Substitutions in an antibody Fv modelled against RutC family protein PM1466

Target, RutC family protein PM1466: MTKVIHTDNAPAAIGPYVQAVDLGNMLLTSGQIPVNPKTGEVPADIVAQARQSLENVKAIVEQAGLQVANIVKTTVFVKDLNDFAAVNAEYERFFKENNHPSFPARSCVEVARLPKDVGIEIEAIAVKA

Starting Fv: VH: EVQLVESGGGLVKPGGSLRLSCAASGFTFSDYWMHWVRQTPEKRLEWVATIRRDGSEKYFPDSVKGRFTISRDNAKNSLYLQMNSLRAEDTAVYYCARQLKFSFWYPGNALDVWGQGTTVTVSS VL: DIVMTQTPLSLSVTPGQPASISCKSSQRPEYEYLNKYFNWYLQKPGQSPQLLIYYISVRASGVPDRFSGSGSGTDFTLKISRVEAEDVGVYYCMQLVFYTATFGGGTKVEIK

Backbone model:
Amino acid sequence: MTKVIHTDNAPAAIGPYVQAVDLGNMLLTSGQIPVNPKTGEVPADIVAQARQSLENVKAIVEQAGLQVANIVKTTVFVKDLNDFAAVNAEYERFFKENNHPSFPARSCVEVARLPKDVGIEIEAIAVKA
Amino acid sequence: EVQLVESGGGLVKPGGSLRLSCAASGFTFSDYWMHWVRQTPEKRLEWVATIRRDGSEKYFPDSVKGRFTISRDNAKNSLYLQMNSLRAEDTAVYYCARQLKFSFWYPGNALDVWGQGTTVTVSS
Amino acid sequence: DIVMTQTPLSLSVTPGQPASISCKSSQRPEYEYLNKYFNWYLQKPGQSPQLLIYYISVRASGVPDRFSGSGSGTDFTLKISRVEAEDVGVYYCMQLVFYTATFGGGTKVEIK
């Protein structure tokens, strides 16, 4: 059965979507822009934005009873692919710090514009082992 | 043909100011990150400034931070360097340079097009 | 701050002979793939610098295959298999990681 996931530790939905849908053995998160759920602020720096988006994904995944290690796919939307090196460095640090056994499969694409004019948005798919 | 042409160099006294321009042609200027790099009389190359393709963020080494400002006008295909509080060590040939676009296979950060340079001399 | 140290400072090479230029970075990057943002430039006499090699080993457009780049960790090498008269000039290594660039001190190559 499909279950809606909600946590106050990630930005609330601001439109007709949910933070994640749990299909039983698979979790699909919404795209997470780098809004701090406590302050409502977006970091100015792209590296800090990457971290915040990943922490928002983590909070949602954990609310569903899973861990970062259960993430099998990410899609990374960036405003400028010249940020690739900086985003990759922070992305790798995040998954290593969270004991991911390897890395998720990933798409990284450049987009014309993101909500709130942020530099990055990340969505994830997680599965129960 | 892809070209970058710098102008605005000259002789200036310490403490003075100078504004360099770089005219771009032969490519879609607004798609590219741009840089200023200087070459000292000792032939050392020193990075001076970086600006994102939309101008939203700018980056500087500590040696010029607070004294130099980089800007761009994408409608005029132009890059600028405003240099204030100039010092003798700022004497150099100043190049504008284009950063190579992201490549799926080789996402390297390289400066693939350079202008001819404009000379700035800071001397009493 | 990262310092890029080139050796030798100058080379005098007989035409047709090989040449090798070393560049060492003062810091190993946090992750090995960050080493890939390593480039070589050639400044011929009276000209501006021109991109020779990027991504450690990828030749820029129009660069002859006698030029090759390699490296890992903090150690990077440019090789010219057979030096020609048109190869004279100053060679610079450069690393552009994130938003800042650091250049080596240069290596002058001359024909003897």

The site centres on a target loop, Lys79 to Asp83, and the helical stretch that follows it. VH meets the loop, with VH Arg52 forming a salt bridge to Asp83 and VH Arg53 to Asp80 and the strand residue Glu110. VL lays aromatic side chains along the helix, where Ala85, Ala86 and Ala89 leave room for rings to approach. Binder residues always carry the prefix VH or VL, unprefixed residues belong to the target, and numbering is sequential along each chain.

All structures and outcomes are computed, so statements about binding describe predicted interface quality and have no experimental support. Each step modifies the reference, the best design so far, which changes only when a variant outperforms it.

Step 1 combines VL Y31W and VL F98L. In the reference, VL Tyr31 lies against Ala89, Glu92 and Arg93 and hydrogen-bonds to the Arg93 backbone, while VL Phe98 covers Ala85, Ala86 and Ala89. The pair underperforms in silico. VL Trp31 finds no stable contact and VL Leu98 reaches only Ala86, while VL Tyr33 gains packing but loses its hydrogen bond to Glu92. Tryptophan may be too bulky at one position or leucine too small at the other, but their effects cannot be separated.

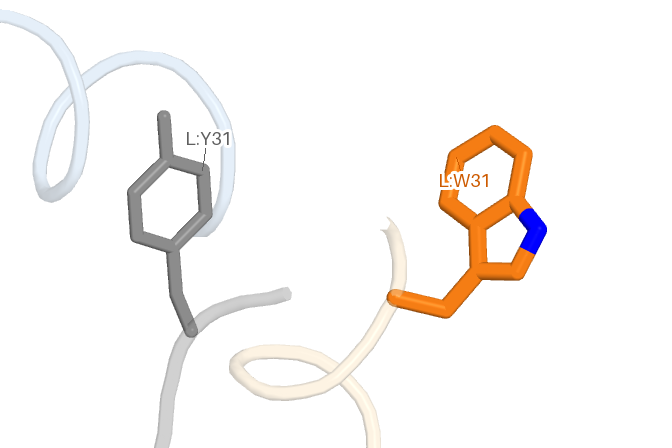
VL Y31W, with the old binder overlaid on the new pose, the old side chain gray and the new one orange; target residues, blue in other close-ups, are too distant to appear. The close-ups each come from a single predicted structure, whose polar contacts are dashed; the discussion ignores those that don't recur across predictions.

Step 2 pairs VH W33L with VL Y33S. VH Trp33 rests on Asp80 and Asn82 and hydrogen-bonds to Asp80. VL Tyr33 contacts Asn88 and hydrogen-bonds to Glu92 and the backbones of Asn88 and Ala89. Together the substitutions are predicted to weaken binding. The variant cannot be placed reliably on the target, perhaps because smaller side chains leave the loop and helix less well covered.

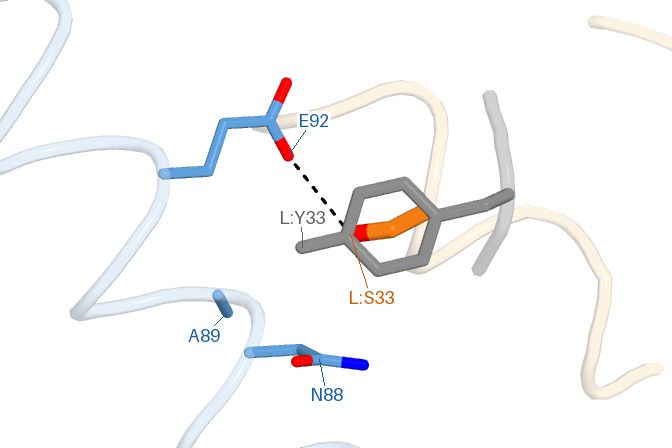
VL Y33S with target Asn88, Ala89 and Glu92.

Step 3 introduces VH F102I and VL Y99R. VH Phe102 sits against Leu81 and Phe84, and VL Tyr99 touches Ile46, Asp83 and Ala86, with a hydrogen bond to Asp83. The variant is predicted to bind far more weakly. No dependable pose emerges, so lost aromatic packing is only a plausible cause, and either substitution could be responsible.

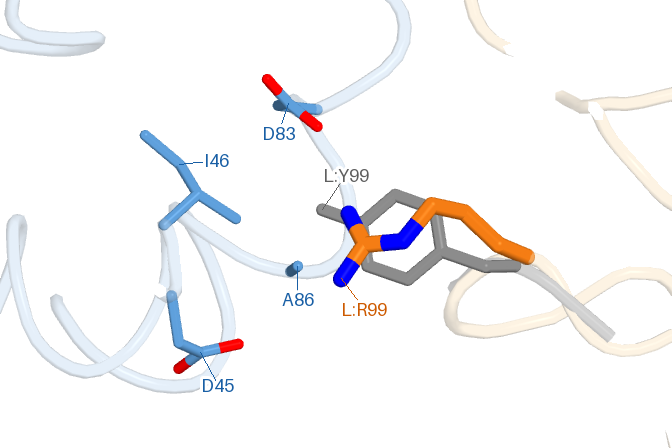
VL Y99R overlaid on the earlier design's pose, with target Asp45, Ile46, Asp83 and Ala86.

Step 4 makes VH W33A alone, replacing the CDR-H1 tryptophan that contacts Asp80 and Asn82. The substitution is predicted to be strongly deleterious. The binding mode becomes uncertain, probably because a methyl group supplies neither the broad face of the indole nor its hydrogen bond to Asp80.

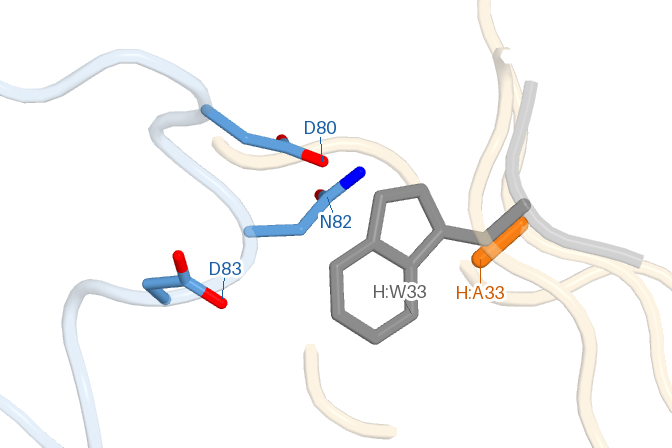
VH W33A with target Asp80, Asn82 and Asp83.

Step 5 combines VH G108D and VL Y33W. VH Gly108, in CDR-H3, has no persistent target contact, whereas VL Tyr33, in CDR-L1, engages Asn88, Ala89 and Glu92. The variant outperforms the reference in silico, and both substitutions are carried forward. VL Trp33 spreads over Ala85, Asn88 and Ala89 and still hydrogen-bonds to Glu92, while VH Asp108 makes no stable contact. Wider coverage of the helix by a ring that retains a donor is the likelier explanation, although this step does not isolate it.

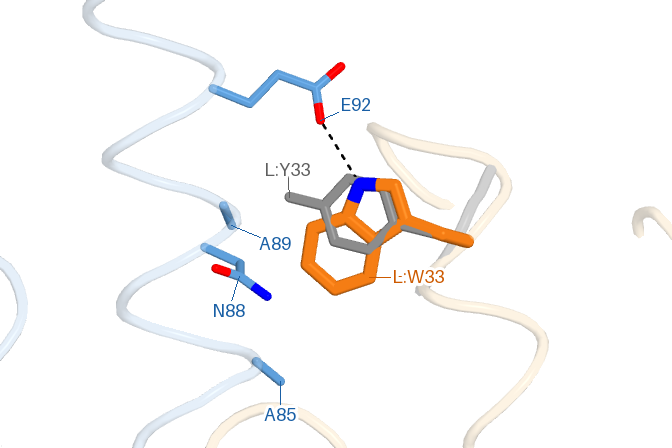
VL Y33W with target Ala85, Asn88, Ala89 and Glu92.

Step 6 pairs VH W33Y with VL Y31S. The first replaces the indole beside Asp80 and Asn82. The second replaces a tyrosine that now contacts Ala89, Glu92 and Lys96 and still bonds to the Arg93 backbone. The combination is predicted to impair binding severely, and the complex cannot be modelled with confidence. Tyrosine may not reproduce the indole's geometry, and serine offers little packing surface, but the share of each is unknown.

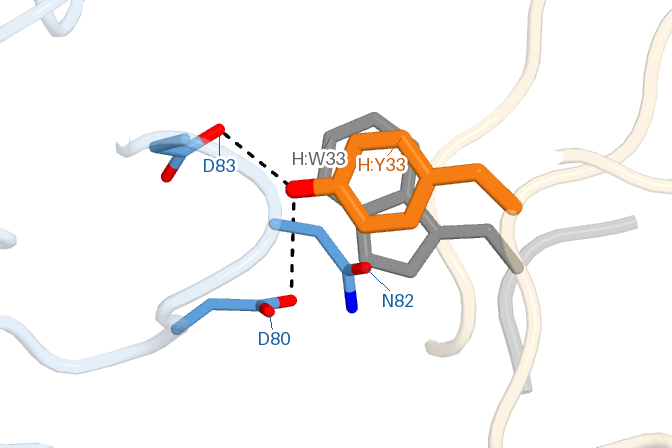
VH W33Y with target Asp80, Asn82 and Asp83.

Step 7 makes VL A101Y at a CDR-L3 position with no lasting target contact. It is predicted to improve binding and joins the reference. VL Tyr101 does not engage the target either. However, VH Gln99 gains a hydrogen bond to Asn82 and VH Phe104 settles against Leu81 and Phe84, while VL Tyr99 leaves Ile46. The effect appears indirect, possibly because the larger side chain helps position CDR-H3.

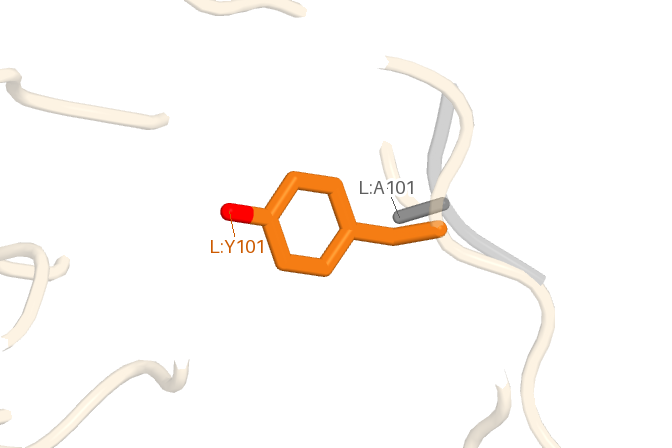
VL A101Y, with no target residue near enough to be drawn.

Step 8 tests VL Y31K, replacing the ring that lies on Ala89, Glu92 and Lys96 and bonds to the Arg93 backbone. This variant is predicted to bind more weakly. VL Lys31 touches only Glu92, without forming a salt bridge, and neighbouring VL Glu30 loses the salt bridge it makes to Arg93 in the reference. A flexible, charged chain seems to cover this part of the helix poorly.

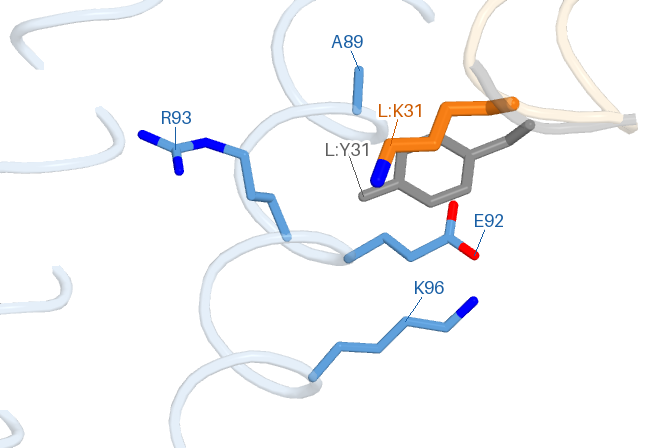
VL Y31K with target Ala89, Glu92, Arg93 and Lys96.

Step 9 makes VL Y31L, exchanging the same helix-facing tyrosine for a branched aliphatic residue. It underperforms in silico by a wide margin. VL Leu31 contacts only Glu92. The CDR-L1 backbone gains hydrogen bonds to Glu92 and Lys96, but VH Gln99 and VH Phe104 lose the contacts acquired in step 7. Hydrophobicity alone appears insufficient here, and a local rearrangement may disturb the VH side of the interface.

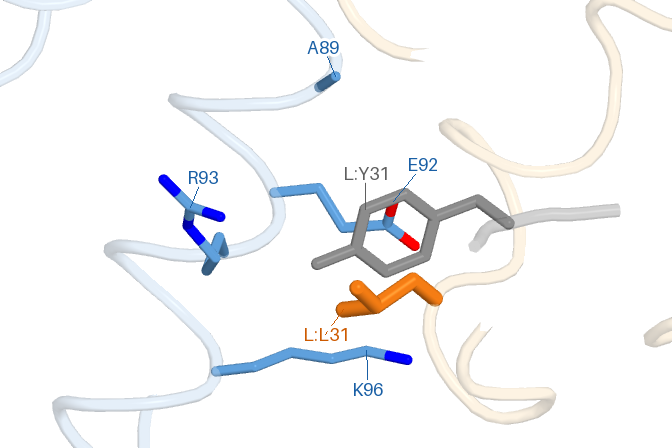
VL Y31L with target Ala89, Glu92, Arg93 and Lys96.

Step 10 introduces VH F102L in CDR-H3, where phenylalanine meets Leu81 and Phe84. The substitution is predicted to weaken binding markedly. VH Leu102 touches Leu81 and Asn82 but misses Phe84. VH Phe104 also comes away from Leu81 and Phe84, and VL Glu30 loses its salt bridge, although VL Tyr31 gains a hydrogen bond to the Ala89 backbone. The original ring probably helps seat CDR-H3 on this hydrophobic patch.

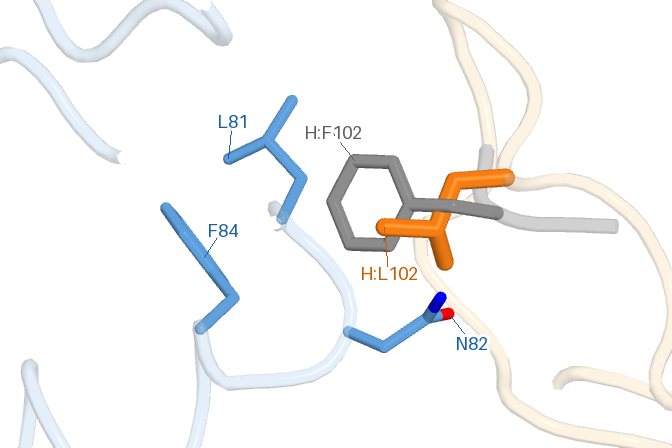
VH F102L with target Leu81, Asn82 and Phe84.

Step 11 makes VL Y37M in CDR-L1, where tyrosine rests against Ala85. The change is predicted to be highly deleterious. VL Met37 still touches Ala85, so the contacts do not explain the result.

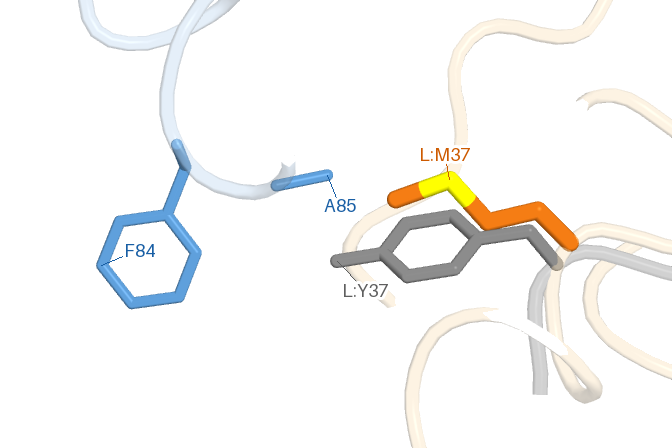
VL Y37M with target Phe84 and Ala85.

Step 12, VL W33Y, restores the starting residue where tryptophan covers Ala85, Asn88 and Ala89 and bonds to Glu92. The variant is predicted to bind much more weakly. VL Tyr33 now only leans on Glu92. Its neighbours pick up contacts, but the VH Phe104 packing and the VL Glu30 salt bridge disappear. Because VH Asp108 remains in place, this supports a real contribution from the tryptophan, probably through its larger surface.

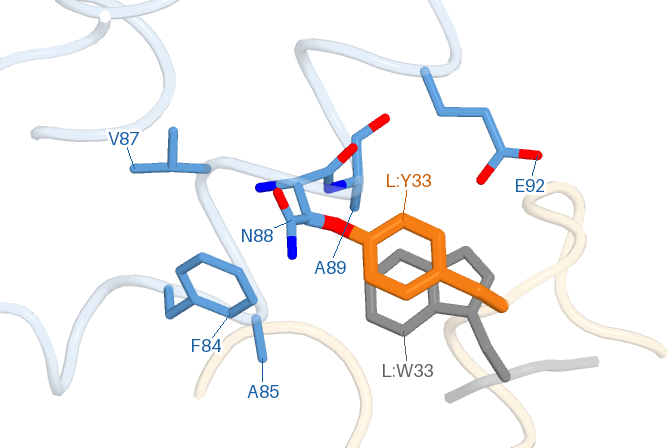
VL W33Y with target Phe84, Ala85, Val87, Asn88, Ala89 and Glu92.

Step 13, VH F104Y, adds a hydroxyl to a CDR-H3 ring that contacts Leu81 and Phe84. It is predicted to be neutral, and the reference keeps phenylalanine. VH Tyr104 stays on Leu81 and trades the Phe84 contact for a hydrogen bond to the Cys108 backbone, a gain and a loss that may roughly cancel.

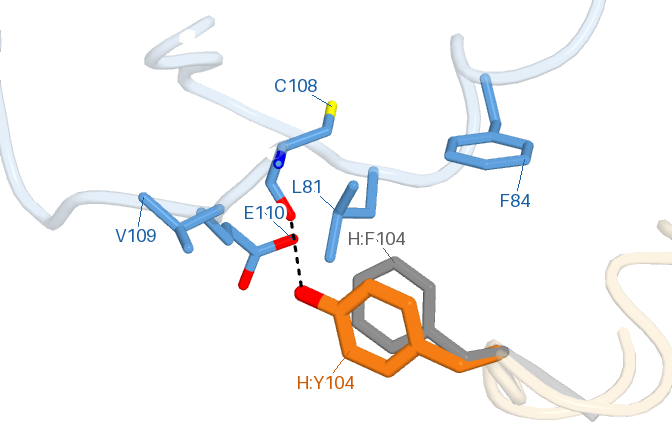
VH F104Y with target Leu81, Phe84, Cys108, Val109 and Glu110.

Step 14 combines VH R53Y and VL Y37M. VH Arg53, in CDR-H2, forms salt bridges with Asp80 and Glu110, and VL Tyr37 contacts Ala85. The pair is predicted to impair binding greatly and yields no trustworthy pose. Removing a positive charge beside acidic residues is plausibly costly, but VL Y37M carries a large penalty alone, so the arginine's contribution remains unresolved.

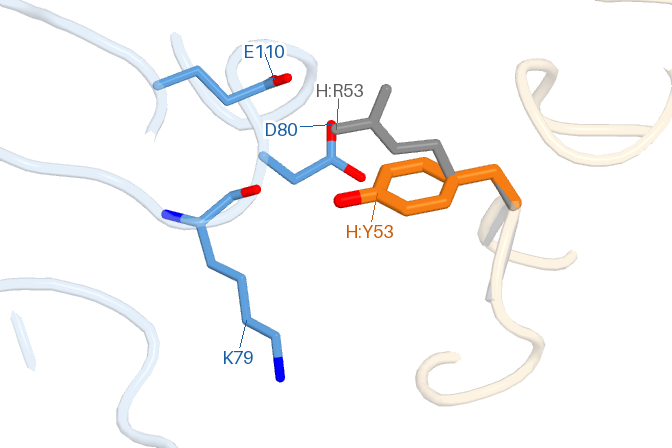
VH R53Y overlaid on the earlier design's pose, with target Lys79, Asp80 and Glu110.

Step 15, VL Y31F, removes the hydroxyl from the tyrosine that contacts Ala89, Glu92 and Lys96 and bonds to the Arg93 backbone. It is predicted to strengthen binding and is kept. VL Phe31 lies against Ala89, Glu92 and Arg93 with no hydrogen bond. Taken with the lysine and leucine variants, this suggests that the fit of the phenyl ring matters and the hydroxyl is dispensable.

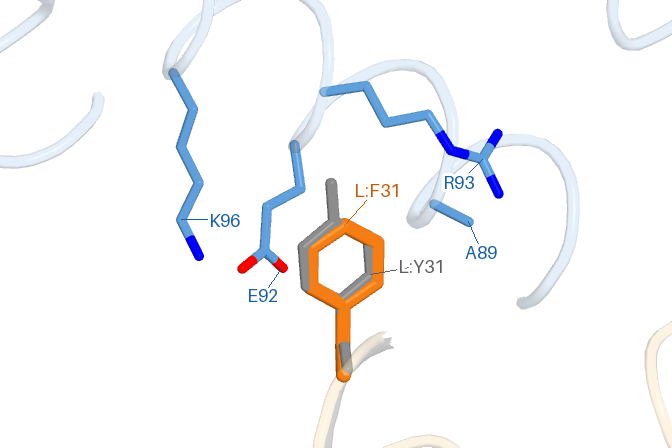
VL Y31F with target Ala89, Glu92, Arg93 and Lys96.

The best design overall carries VH G108D, VL Y31F, VL Y33W and VL A101Y, and it far outperforms the starting Fv in silico.

Final Fv: VH: EVQLVESGGGLVKPGGSLRLSCAASGFTFSDYWMHWVRQTPEKRLEWVATIRRDGSEKYFPDSVKGRFTISRDNAKNSLYLQMNSLRAEDTAVYYCARQLKFSFWYPDNALDVWGQGTTVTVSS VL: DIVMTQTPLSLSVTPGQPASISCKSSQRPEFEWLNKYFNWYLQKPGQSPQLLIYYISVRASGVPDRFSGSGSGTDFTLKISRVEAEDVGVYYCMQLVFYTYTFGGGTKVEIK

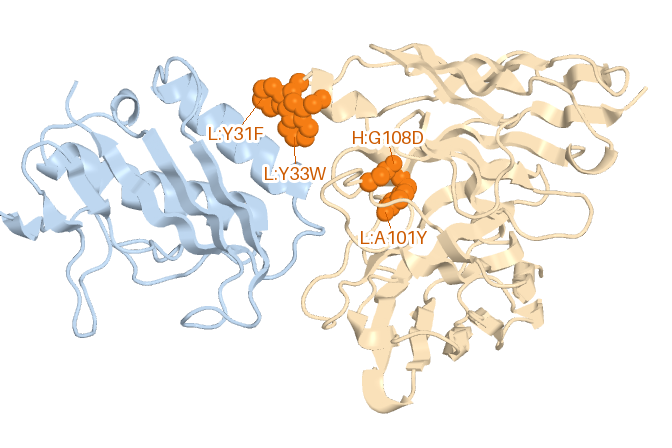
The final complex, with the target pale blue, the binder pale orange and side chains that differ from the start as orange spheres.

Against this target, the predictions favor a largely aromatic surface with ring size matched to position. Along the helix, they prefer phenylalanine at VL 31, tryptophan at VL 33 to cover Ala85, Asn88 and Ala89 and bond to Glu92, and tyrosine at VL 37. At the loop, they favor VH Trp33 against Asp80 and Asn82 and VH Phe102 on Leu81 and Phe84, with either phenylalanine or tyrosine at VH 104. VL Tyr101 appears to help indirectly, while VH Asp108 has no demonstrated role.

The final model also pairs VH Arg52 with Asp83, VH Arg53 with Asp80 and Glu110, and VL Glu30 with Arg93, and it keeps VL Phe98 and VL Tyr99 around Ala86, although none of these binder residues is tested alone. The main change to avoid is replacing an interface ring with a small, aliphatic or charged side chain, since every variant that does so is predicted to bind more weakly.